Review of a nanobody interface on MarA from Rapidithrix thailandica

This site on MarA poses a mixed chemical problem. A greasy strip made of Leu77, Val78 and Leu82 on a helix, with Ile121 on a neighbouring strand, lies among polar and charged groups: Gln74, Lys75 and Glu79 on the helix, and His63, Asn111 and Asn112 in loops. A binder has to cover the oily part without stranding the polar groups around it. The starting nanobody sets three CDR2 leucines (54, 55 and 57) against the target, with CDR1 and CDR3 on either side. All structures and binding outcomes here are computed, not measured. Residues are numbered sequentially along each chain.

Target, MarA: MSELVTSTTLLDETYVEIFIDSENKVIVARWKGFLKSDQMEKGMNTLINNISKKGITKHLSDHTELKVLSSDLQKRLVEDGLPAFERVGITKLAVKTADDIFAVATVEKVNNTTQIGKMTIKSFNTDQQCLDWLNE
Starting nanobody, the first reference: QVQLVESGGGLVQPGGSLRLSCVASGFTDRLYLINWFRQAPGKEREFVAGVNMLLGLTYYADSVKGRFTVSRDDAKNTVYLQMNSLKPEDTGVYYCKRDRFLTDDTLWGQGTQVTVSS

Structure prediction before any mutation:
């Protein structure tokens, strides 16, 4: 139905682009490269503040260009960061991943749902797949 | 009933390739890491490569970067370790390990032998 359209750019750095698509009511983050702790923190703070202020419930997190996140940062993101998204109102989180990590993406649509409180997380390989699920 | 089962080990010449499989059964979400470790005779287990199942990120020890690749086939619930350009120092028992997020829950497979020798 709809394609992603940038309505408002919130952050545009070498390590992350964050924007809102107001028509689809989705906040999007495209993470890039070898992410450092302060860079992750700035991106996360930008997301959390805007989700809270604008009442956004749908998030697309694009990891296709993300190369390395240290073990400590991965743990902090999953154990602290994701509950923070749930707490500020996200109910659907689409994770966009590269094909080379998952051989077949169709399993994501069937059974690999992750639940954190009221927030459902699913993984896909394209923006359109993410958006289709987010708008269901 | 949650299990990890490795397979695909064997004897191979230097420069050869092997693909190890780690079949994960009983998992219903992606709140975990799958890591490959190896243990050479007389040495401690060492990290080789891994994947964050939730974030879709792979990562590698320096000694294997560019030679080894981790991938997943979701239809088969299997994580693969593709090992190319094998060297004698890659010899050892290879284990897959699952670490769950949010809990202190660790699971090891039984291991599969890889021998790189002329």
């Amino acid at each position: 139905m709809s394609e992603l359209v940038t309505s408002t750019t919130l952050l545009d750095e070498t390590y992350v682009e964050i924007f809102i698509d107001s028509e689809n009511k989705v906040i999007v983050a495209r993470w890039k490269g070898f992410l450092k702790s302060d860079q992750m923190e700035k991106g996360m703070n930008t997301l959390i503040n805007n989700i809270s202020k604008k009442g956004i419930t749908k998030h697309l997190s694009d990891h296709t260009e993300l190369k390395v996140l240290s073990s400590d940062l991965q743990k902090r993101l999953v154990e602290d960061g994701l509950p923070a998204f749930e707490r500020v109102g996200i109910t659907k989180l689409a994770v966009k991943t590269a094909d080379d990590i998952f051989a077949v993406a169709t399993v994501e649509k069937v059974n690999n749902t992750t639940q954190i409180g009221k927030m459902t997380i699913k993984s896909f390989n394209t923006d359109q797949q993410c958006l289709d699920w987010l708008n269901e | 009933q949650v299990q990890l089962v490795e397979s695909g080990g064997g004897l191979v010449q230097p420069g050869g390739s092997l693909r190890l499989s780690c079949v994960a059964s009983g998992f219903t979400d992606r709140l975990y890491l799958i890591n490959w470790f190896r243990q050479a005779p007389g040495k401690e287990r060492e990290f080789v490569a891994g994947v964050n199942m939730l974030l879709g990120l792979t990562y590698y020890a320096d000694s294997v970067k560019g030679r080894f690749t981790v991938s997943r086939d979701d239809a088969k619930n299997t994580v693969y370790l593709q090992m190319n350009s094998l060297k004698p120092e890659d010899t050892g028992v290879y284990y897959c390990k699952r670490d769950r997020f949010l809990t202190d829950d660790t699971l090891w497979g039984q291991g599969t032998q890889v021998t790189v020798s002329s």

1. The first candidate carries F101N, in CDR3. Given F101N, the variant is expected to fall far short of the reference in binding the target. In the reference, the binder's Phe101 lies against the target's Lys75 and Val78. With Asn101 the modelling settles on no trustworthy arrangement, so there are no new contacts to read. A likely reason is that a small polar amide is a poor substitute for a large oily ring beside Val78. The reference stays as it was.

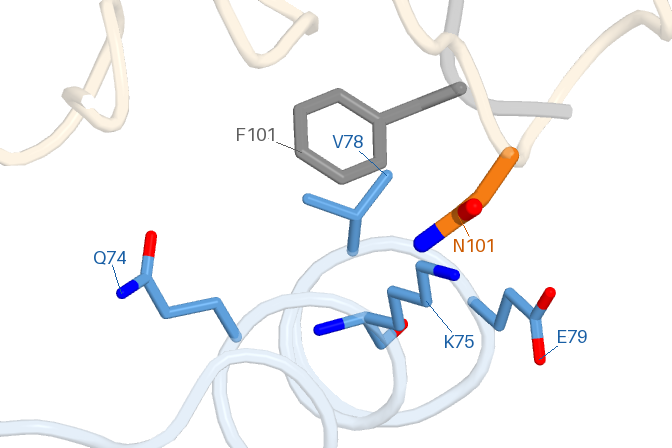
Close-up of F101N, with the old side chain in gray, the new one in orange and the target's Gln74, Lys75, Val78 and Glu79 in blue. Dashes in these pictures mark polar contacts in a single prediction; the text follows the consensus of the predictions, so the two can differ.

2. This candidate combines L33E in CDR1, M53L in CDR2 and L102G in CDR3. The variant is predicted to engage the target much less strongly than the reference does. Before the change, Leu33 only grazes the target's Gln74, Met53 has no lasting contact, and Leu102 rests on Glu79 while its backbone hydrogen-bonds to that residue. No reliable pose emerges for the triple variant. Placing a negative charge at 33 and removing the side chain at 102 could both hurt, but the result cannot be divided among the three edits. The reference is unchanged.

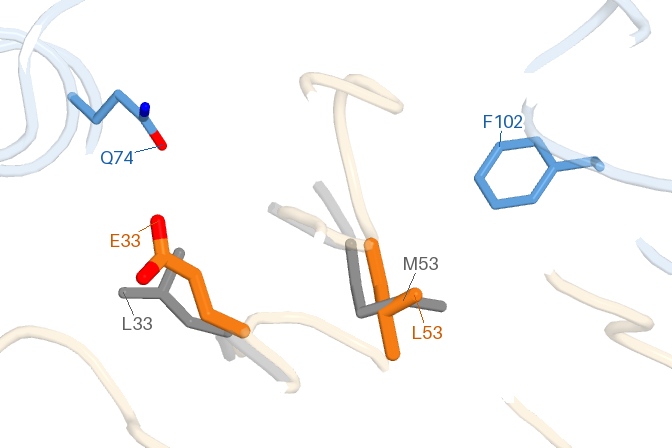
Close-up of L33E and M53L, with the variant laid onto the earlier design's pose and the target's Gln74 and Phe102 drawn.

3. This candidate combines G56V and T58F in CDR2 with L102M in CDR3. The variant is modelled to associate more readily with the target than the reference does. Gly56 hardly meets the target, whereas Val56 sits against Thr97 and Phe102. Thr58 gives up its contact with the target's Ile101, and Phe58 only skims Lys67, Val68 and Leu69. Met102 keeps both the contact with Glu79 and the backbone hydrogen bond. The pose shifts, costing Leu31 its contact with Thr114 and Leu55 its contact with His63. The new hydrocarbon surface at 56 may help, though the gain belongs to the three edits together. All three are carried forward in the new reference.

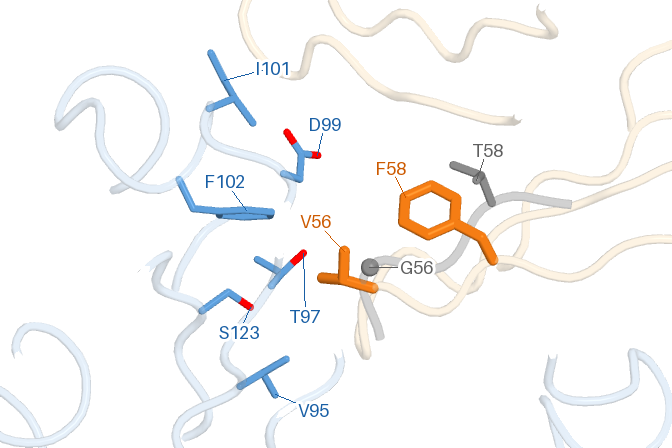
Close-up of G56V and T58F, with the target's Val95, Thr97, Asp99, Ile101, Phe102 and Ser123 drawn.

4. This candidate combines L33I in CDR1, V56G in CDR2 and M102G in CDR3. Given these edits, the variant is expected to fall far short of the reference in binding the target. In the reference, Leu33 now packs against the target's Gln74, Val56 against Thr97 and Phe102, and Met102 against Glu79. The variant yields no dependable pose. Two of the edits strip a side chain down to glycine, which plausibly costs contact surface, but the trial does not show which edit does the most harm. The reference stays in place.

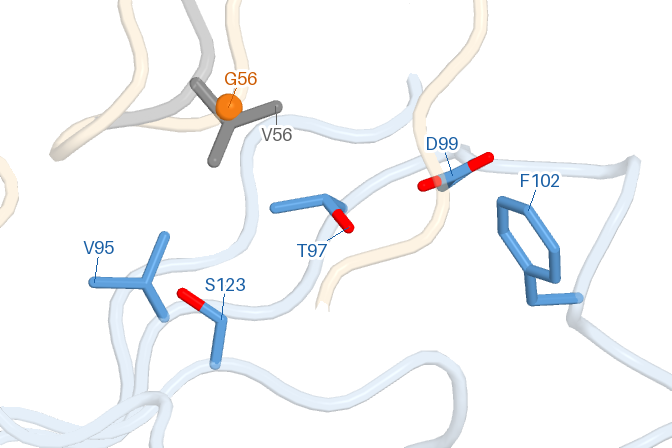
Close-up of V56G from the triple variant, with the target's Val95, Thr97, Asp99, Phe102 and Ser123 drawn.

5. This candidate carries V56G alone, in CDR2. The variant is predicted to engage the target less strongly than the reference does. Val56 packs on the target's Thr97 and Phe102; Gly56 keeps only a faint touch on Thr97. The simplest inference is that glycine has no side chain with which to fill this spot. Because nothing else changes, the trial isolates a predicted benefit of valine over glycine here. The reference keeps Val56.

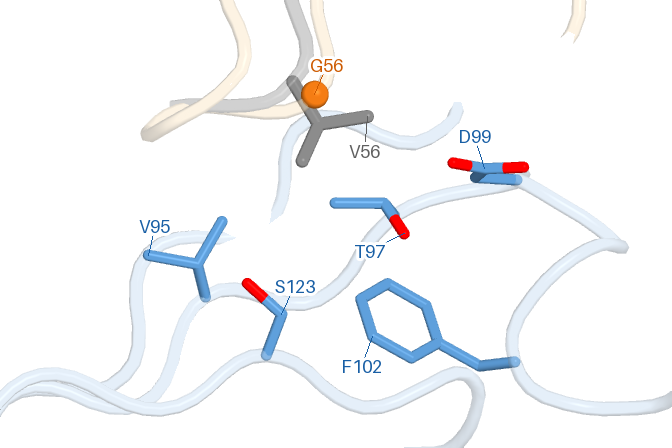
Close-up of V56G as a single edit, with the target's Val95, Thr97, Asp99, Phe102 and Ser123 drawn.

6. This candidate carries L33M, in CDR1. The variant is modelled to associate more readily with the target than the reference does. Leu33 packs on the target's Gln74, while Met33 packs on Ser71. The pose moves as well: Arg30 gains a backbone hydrogen bond to Thr114, Leu31 packs on Thr114, and Leu54 reaches Ile121. Methionine stays oily but is longer and more flexible than leucine, which may let it fit the shifted arrangement. L33M joins the reference.

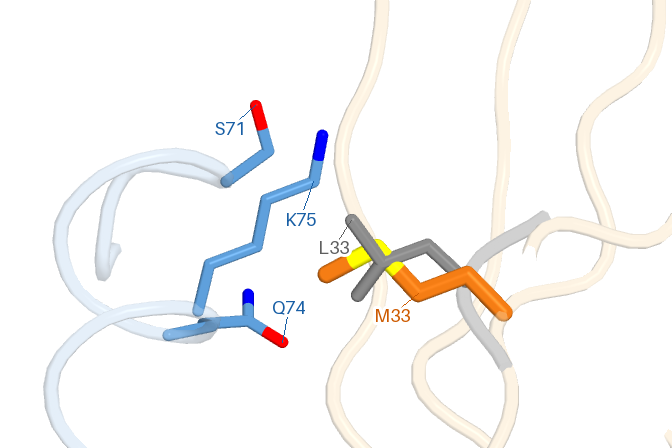
Close-up of L33M, with the target's Ser71, Gln74 and Lys75 drawn.

7. This candidate combines D29H and M33L in CDR1 with V56S in CDR2. Given these edits, the variant is expected to fall far short of the reference in binding the target. Asp29 lies close to the target's Asn111, Thr113 and Thr114 but makes little contact; Met33 packs on Ser71 and Val56 on Thr97. The variant's pose cannot be trusted. M33L undoes a change that helped on its own, and serine is smaller and more polar than valine, so either could contribute. The share due to D29H is unknown. The reference is retained.

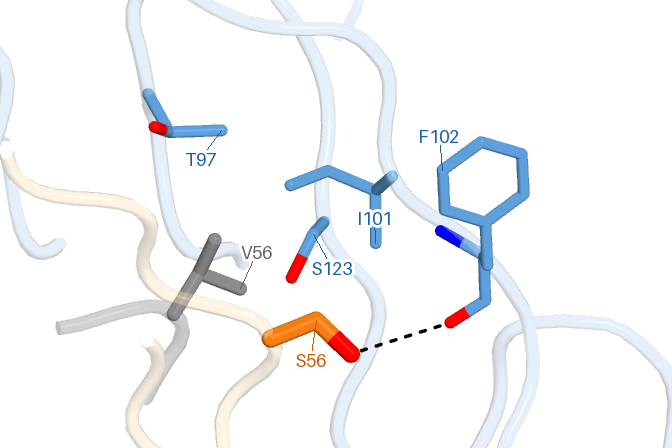
Close-up of V56S, with the target's Thr97, Ile101, Phe102 and Ser123 drawn.

8. This candidate carries L55S, in the middle of CDR2. The variant is predicted to engage the target much less strongly than the reference does. Leu55 packs on the target's His63, Leu77 and Val78, and its backbone hydrogen-bonds to His63. The model offers no convincing placement for Ser55. Serine is small and polar, so it probably cannot replace leucine's oily contact with Leu77 and Val78. The reference keeps Leu55.

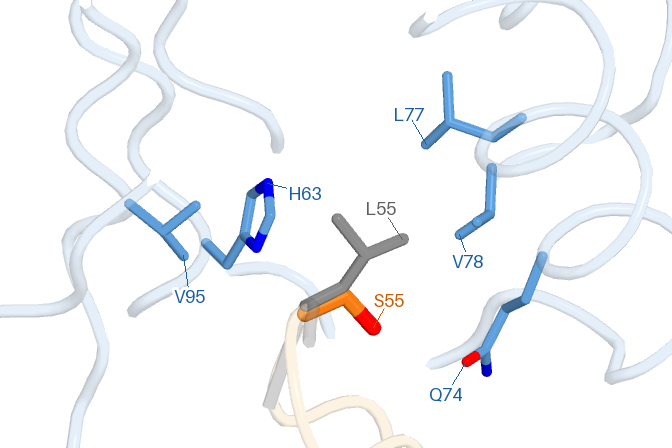
Close-up of L55S, with the variant laid onto the earlier design's pose and the target's His63, Gln74, Leu77, Val78 and Val95 drawn.

9. This candidate carries F101Y, in CDR3. The variant is modelled to associate far less readily with the target than the reference does. Phe101 packs on the target's Lys75, Val78 and Glu79, and no confident arrangement is found for Tyr101. Tyrosine keeps the aromatic ring and adds a hydroxyl, so the ring alone does not seem to be enough. The added polar group may be unwelcome in this contact, as the asparagine tried here earlier also was. The reference keeps Phe101.

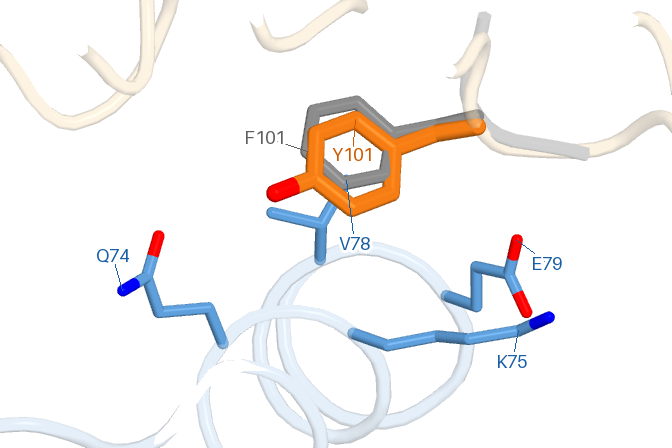
Close-up of F101Y, with the target's Gln74, Lys75, Val78 and Glu79 drawn.

10. This candidate carries R30E, in CDR1. Given R30E, the variant is expected to fall short of the reference in binding the target. The side chain of Arg30 hydrogen-bonds to the target's Asn112 and to the backbone of Asn111. Glu30 still packs on Asn112 and keeps the backbone hydrogen bond to Thr114, but both side-chain hydrogen bonds are gone. Elsewhere, Tyr59 loses its contact with Ser71. Losing arginine's hydrogen bonds is a reasonable explanation. The reference keeps Arg30.

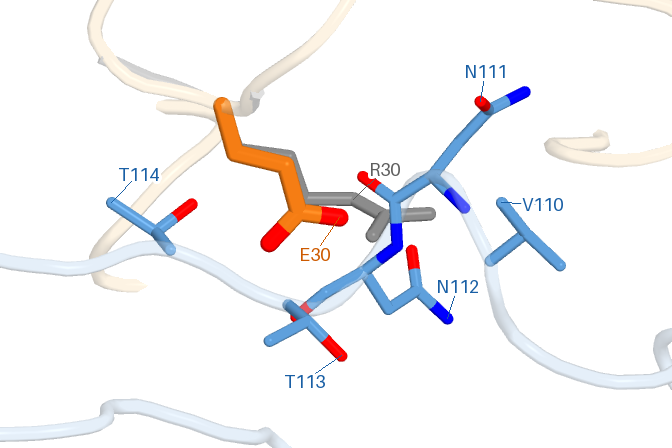
Close-up of R30E, with the target's Val110, Asn111, Asn112, Thr113 and Thr114 drawn.

11. This candidate carries R30H, at the same CDR1 position. The variant is predicted to engage the target less strongly than the reference does. His30 merely brushes the target's Asn111, Asn112 and Thr114, and here the backbone hydrogen bond to Thr114 disappears too. The pose shifts, and Tyr59 again loses Ser71. Histidine is shorter than arginine, which may explain why it does not recover the same hydrogen bonds. Arg30 remains in the reference.

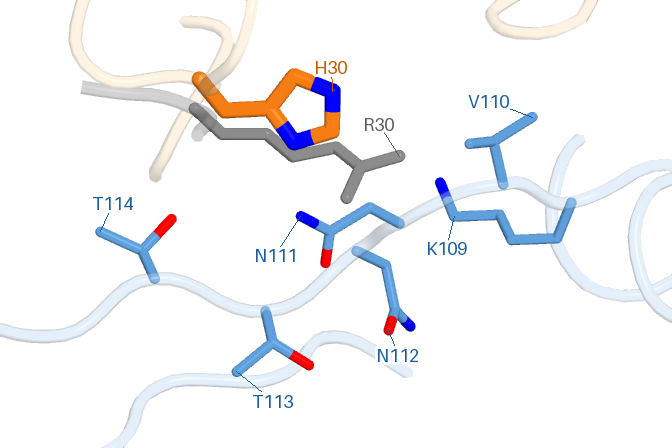
Close-up of R30H, with the target's Lys109, Val110, Asn111, Asn112, Thr113 and Thr114 drawn.

12. This candidate carries L57F, in CDR2. The variant is modelled to associate far less readily with the target than the reference does. Leu57 packs on the target's His63, Leu66 and Gln74; Phe57 trades His63 for Leu69. Leu54 gains Leu82, and Val56 gains a backbone hydrogen bond to Thr97. Against that, the pose shifts, Arg30 loses its backbone hydrogen bond to Thr114, and Met33 and Tyr59 both leave Ser71. The bulkier ring may disturb the surrounding fit, although the contacts alone do not account for so large a drop. The reference keeps Leu57.

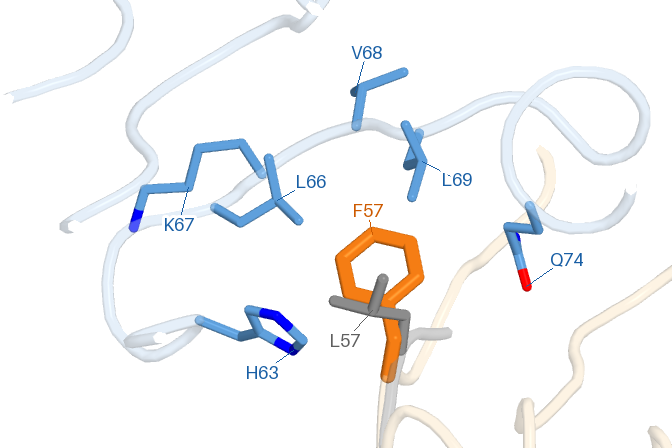
Close-up of L57F, with the target's His63, Leu66, Lys67, Val68, Leu69 and Gln74 drawn.

13. This candidate carries M33G, in CDR1. Given M33G, the variant is expected to fall short of the reference in binding the target. Met33 packs on the target's Ser71, while Gly33 has no lasting contact. Phe101 also loses its contact with Glu79. The likely cause is the missing side chain at 33. The reference keeps Met33.

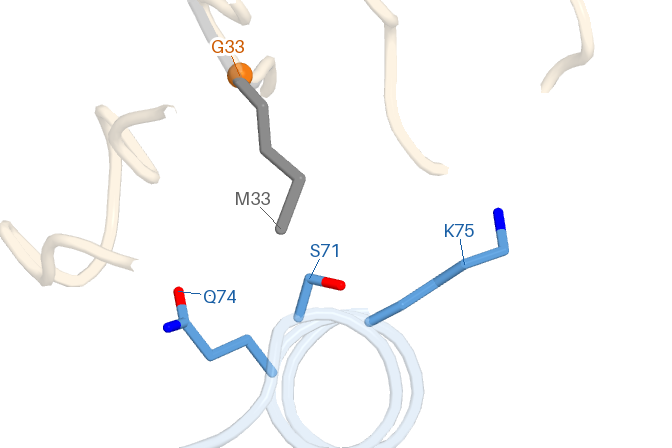
Close-up of M33G, with the target's Ser71, Gln74 and Lys75 drawn.

14. This candidate carries N52H, in CDR2. The variant is predicted to engage the target much less strongly than the reference does. Asn52 hydrogen-bonds to the target's Gln74, and the model gives no reliable pose for His52. Histidine can also form hydrogen bonds, but its ring is larger and shaped differently from asparagine's amide, so it may not fit the same place. The reference keeps Asn52.

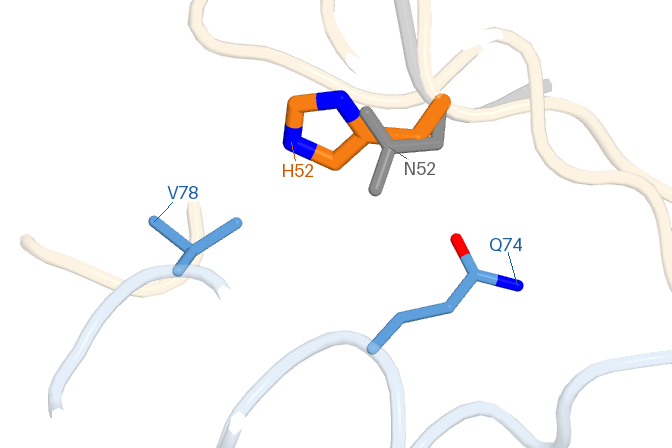
Close-up of N52H, with the target's Gln74 and Val78 drawn.

15. This candidate carries F58P, in CDR2. The variant is modelled to associate far more readily with the target than the reference does. Phe58 has no lasting contact, and Pro58 only skims the target's Leu69 and Gln74. Other changes are modest: Leu55 adds Gln74, the framework residue Asp74 meets Ala105, and Met102 loses Val78. These contacts hardly explain so large a gain. Proline restricts the backbone, so a steadier CDR2 is one possible reason. F58P is carried into the reference.

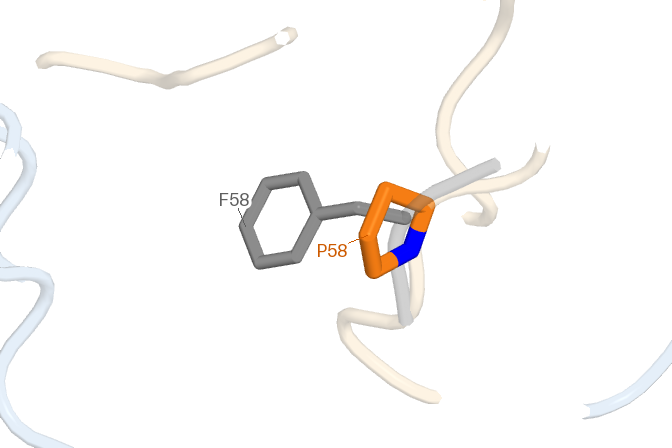
Close-up of F58P, where no target residue is close enough to be drawn.

The overall best is this reference, which differs from the starting nanobody by L33M, G56V, T58P and L102M. It is predicted to bind far better than the start, with a confidently modelled interface.

Best design: QVQLVESGGGLVQPGGSLRLSCVASGFTDRLYMINWFRQAPGKEREFVAGVNMLLVLPYYADSVKGRFTVSRDDAKNTVYLQMNSLKPEDTGVYYCKRDRFMTDDTLWGQGTQVTVSS

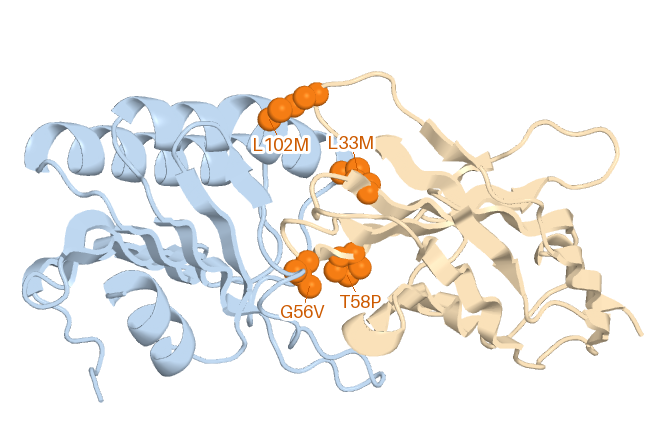
The whole final complex, with the target in pale blue, the binder in pale orange and the side chains that differ from the start as orange spheres.

What this target wants from a binder, as far as the predictions go, is an oily CDR2 core with well-placed polar partners. They favor leucine at 55, against His63, Gln74, Leu77 and Val78, and leucine at 57, where phenylalanine does badly. Leu54, never varied, covers Val78, Leu82, Thr114 and Ile121. Valine is favored over glycine at 56; serine there was tried only alongside other edits.

CDR3 needs phenylalanine at 101, since neither asparagine nor tyrosine is tolerated in the model. Methionine at 102 sits in the best design, but its advantage over leucine was never isolated, and glycine appeared only in failing combinations.

In CDR1, methionine is favored at 33 over leucine and glycine. Arginine is favored at 30 over glutamate and histidine, though in the final model it keeps only its packing on Asn112 and its backbone hydrogen bond to Thr114. Asparagine at 52 suits Gln74 better than histidine does.

Proline at 58 brings a large predicted gain over phenylalanine with little direct contact, a reminder that a position can matter without touching the target much. The predictions advise against polar replacements at 55 and 101, glycine at 33 and 56, and extra bulk at 57.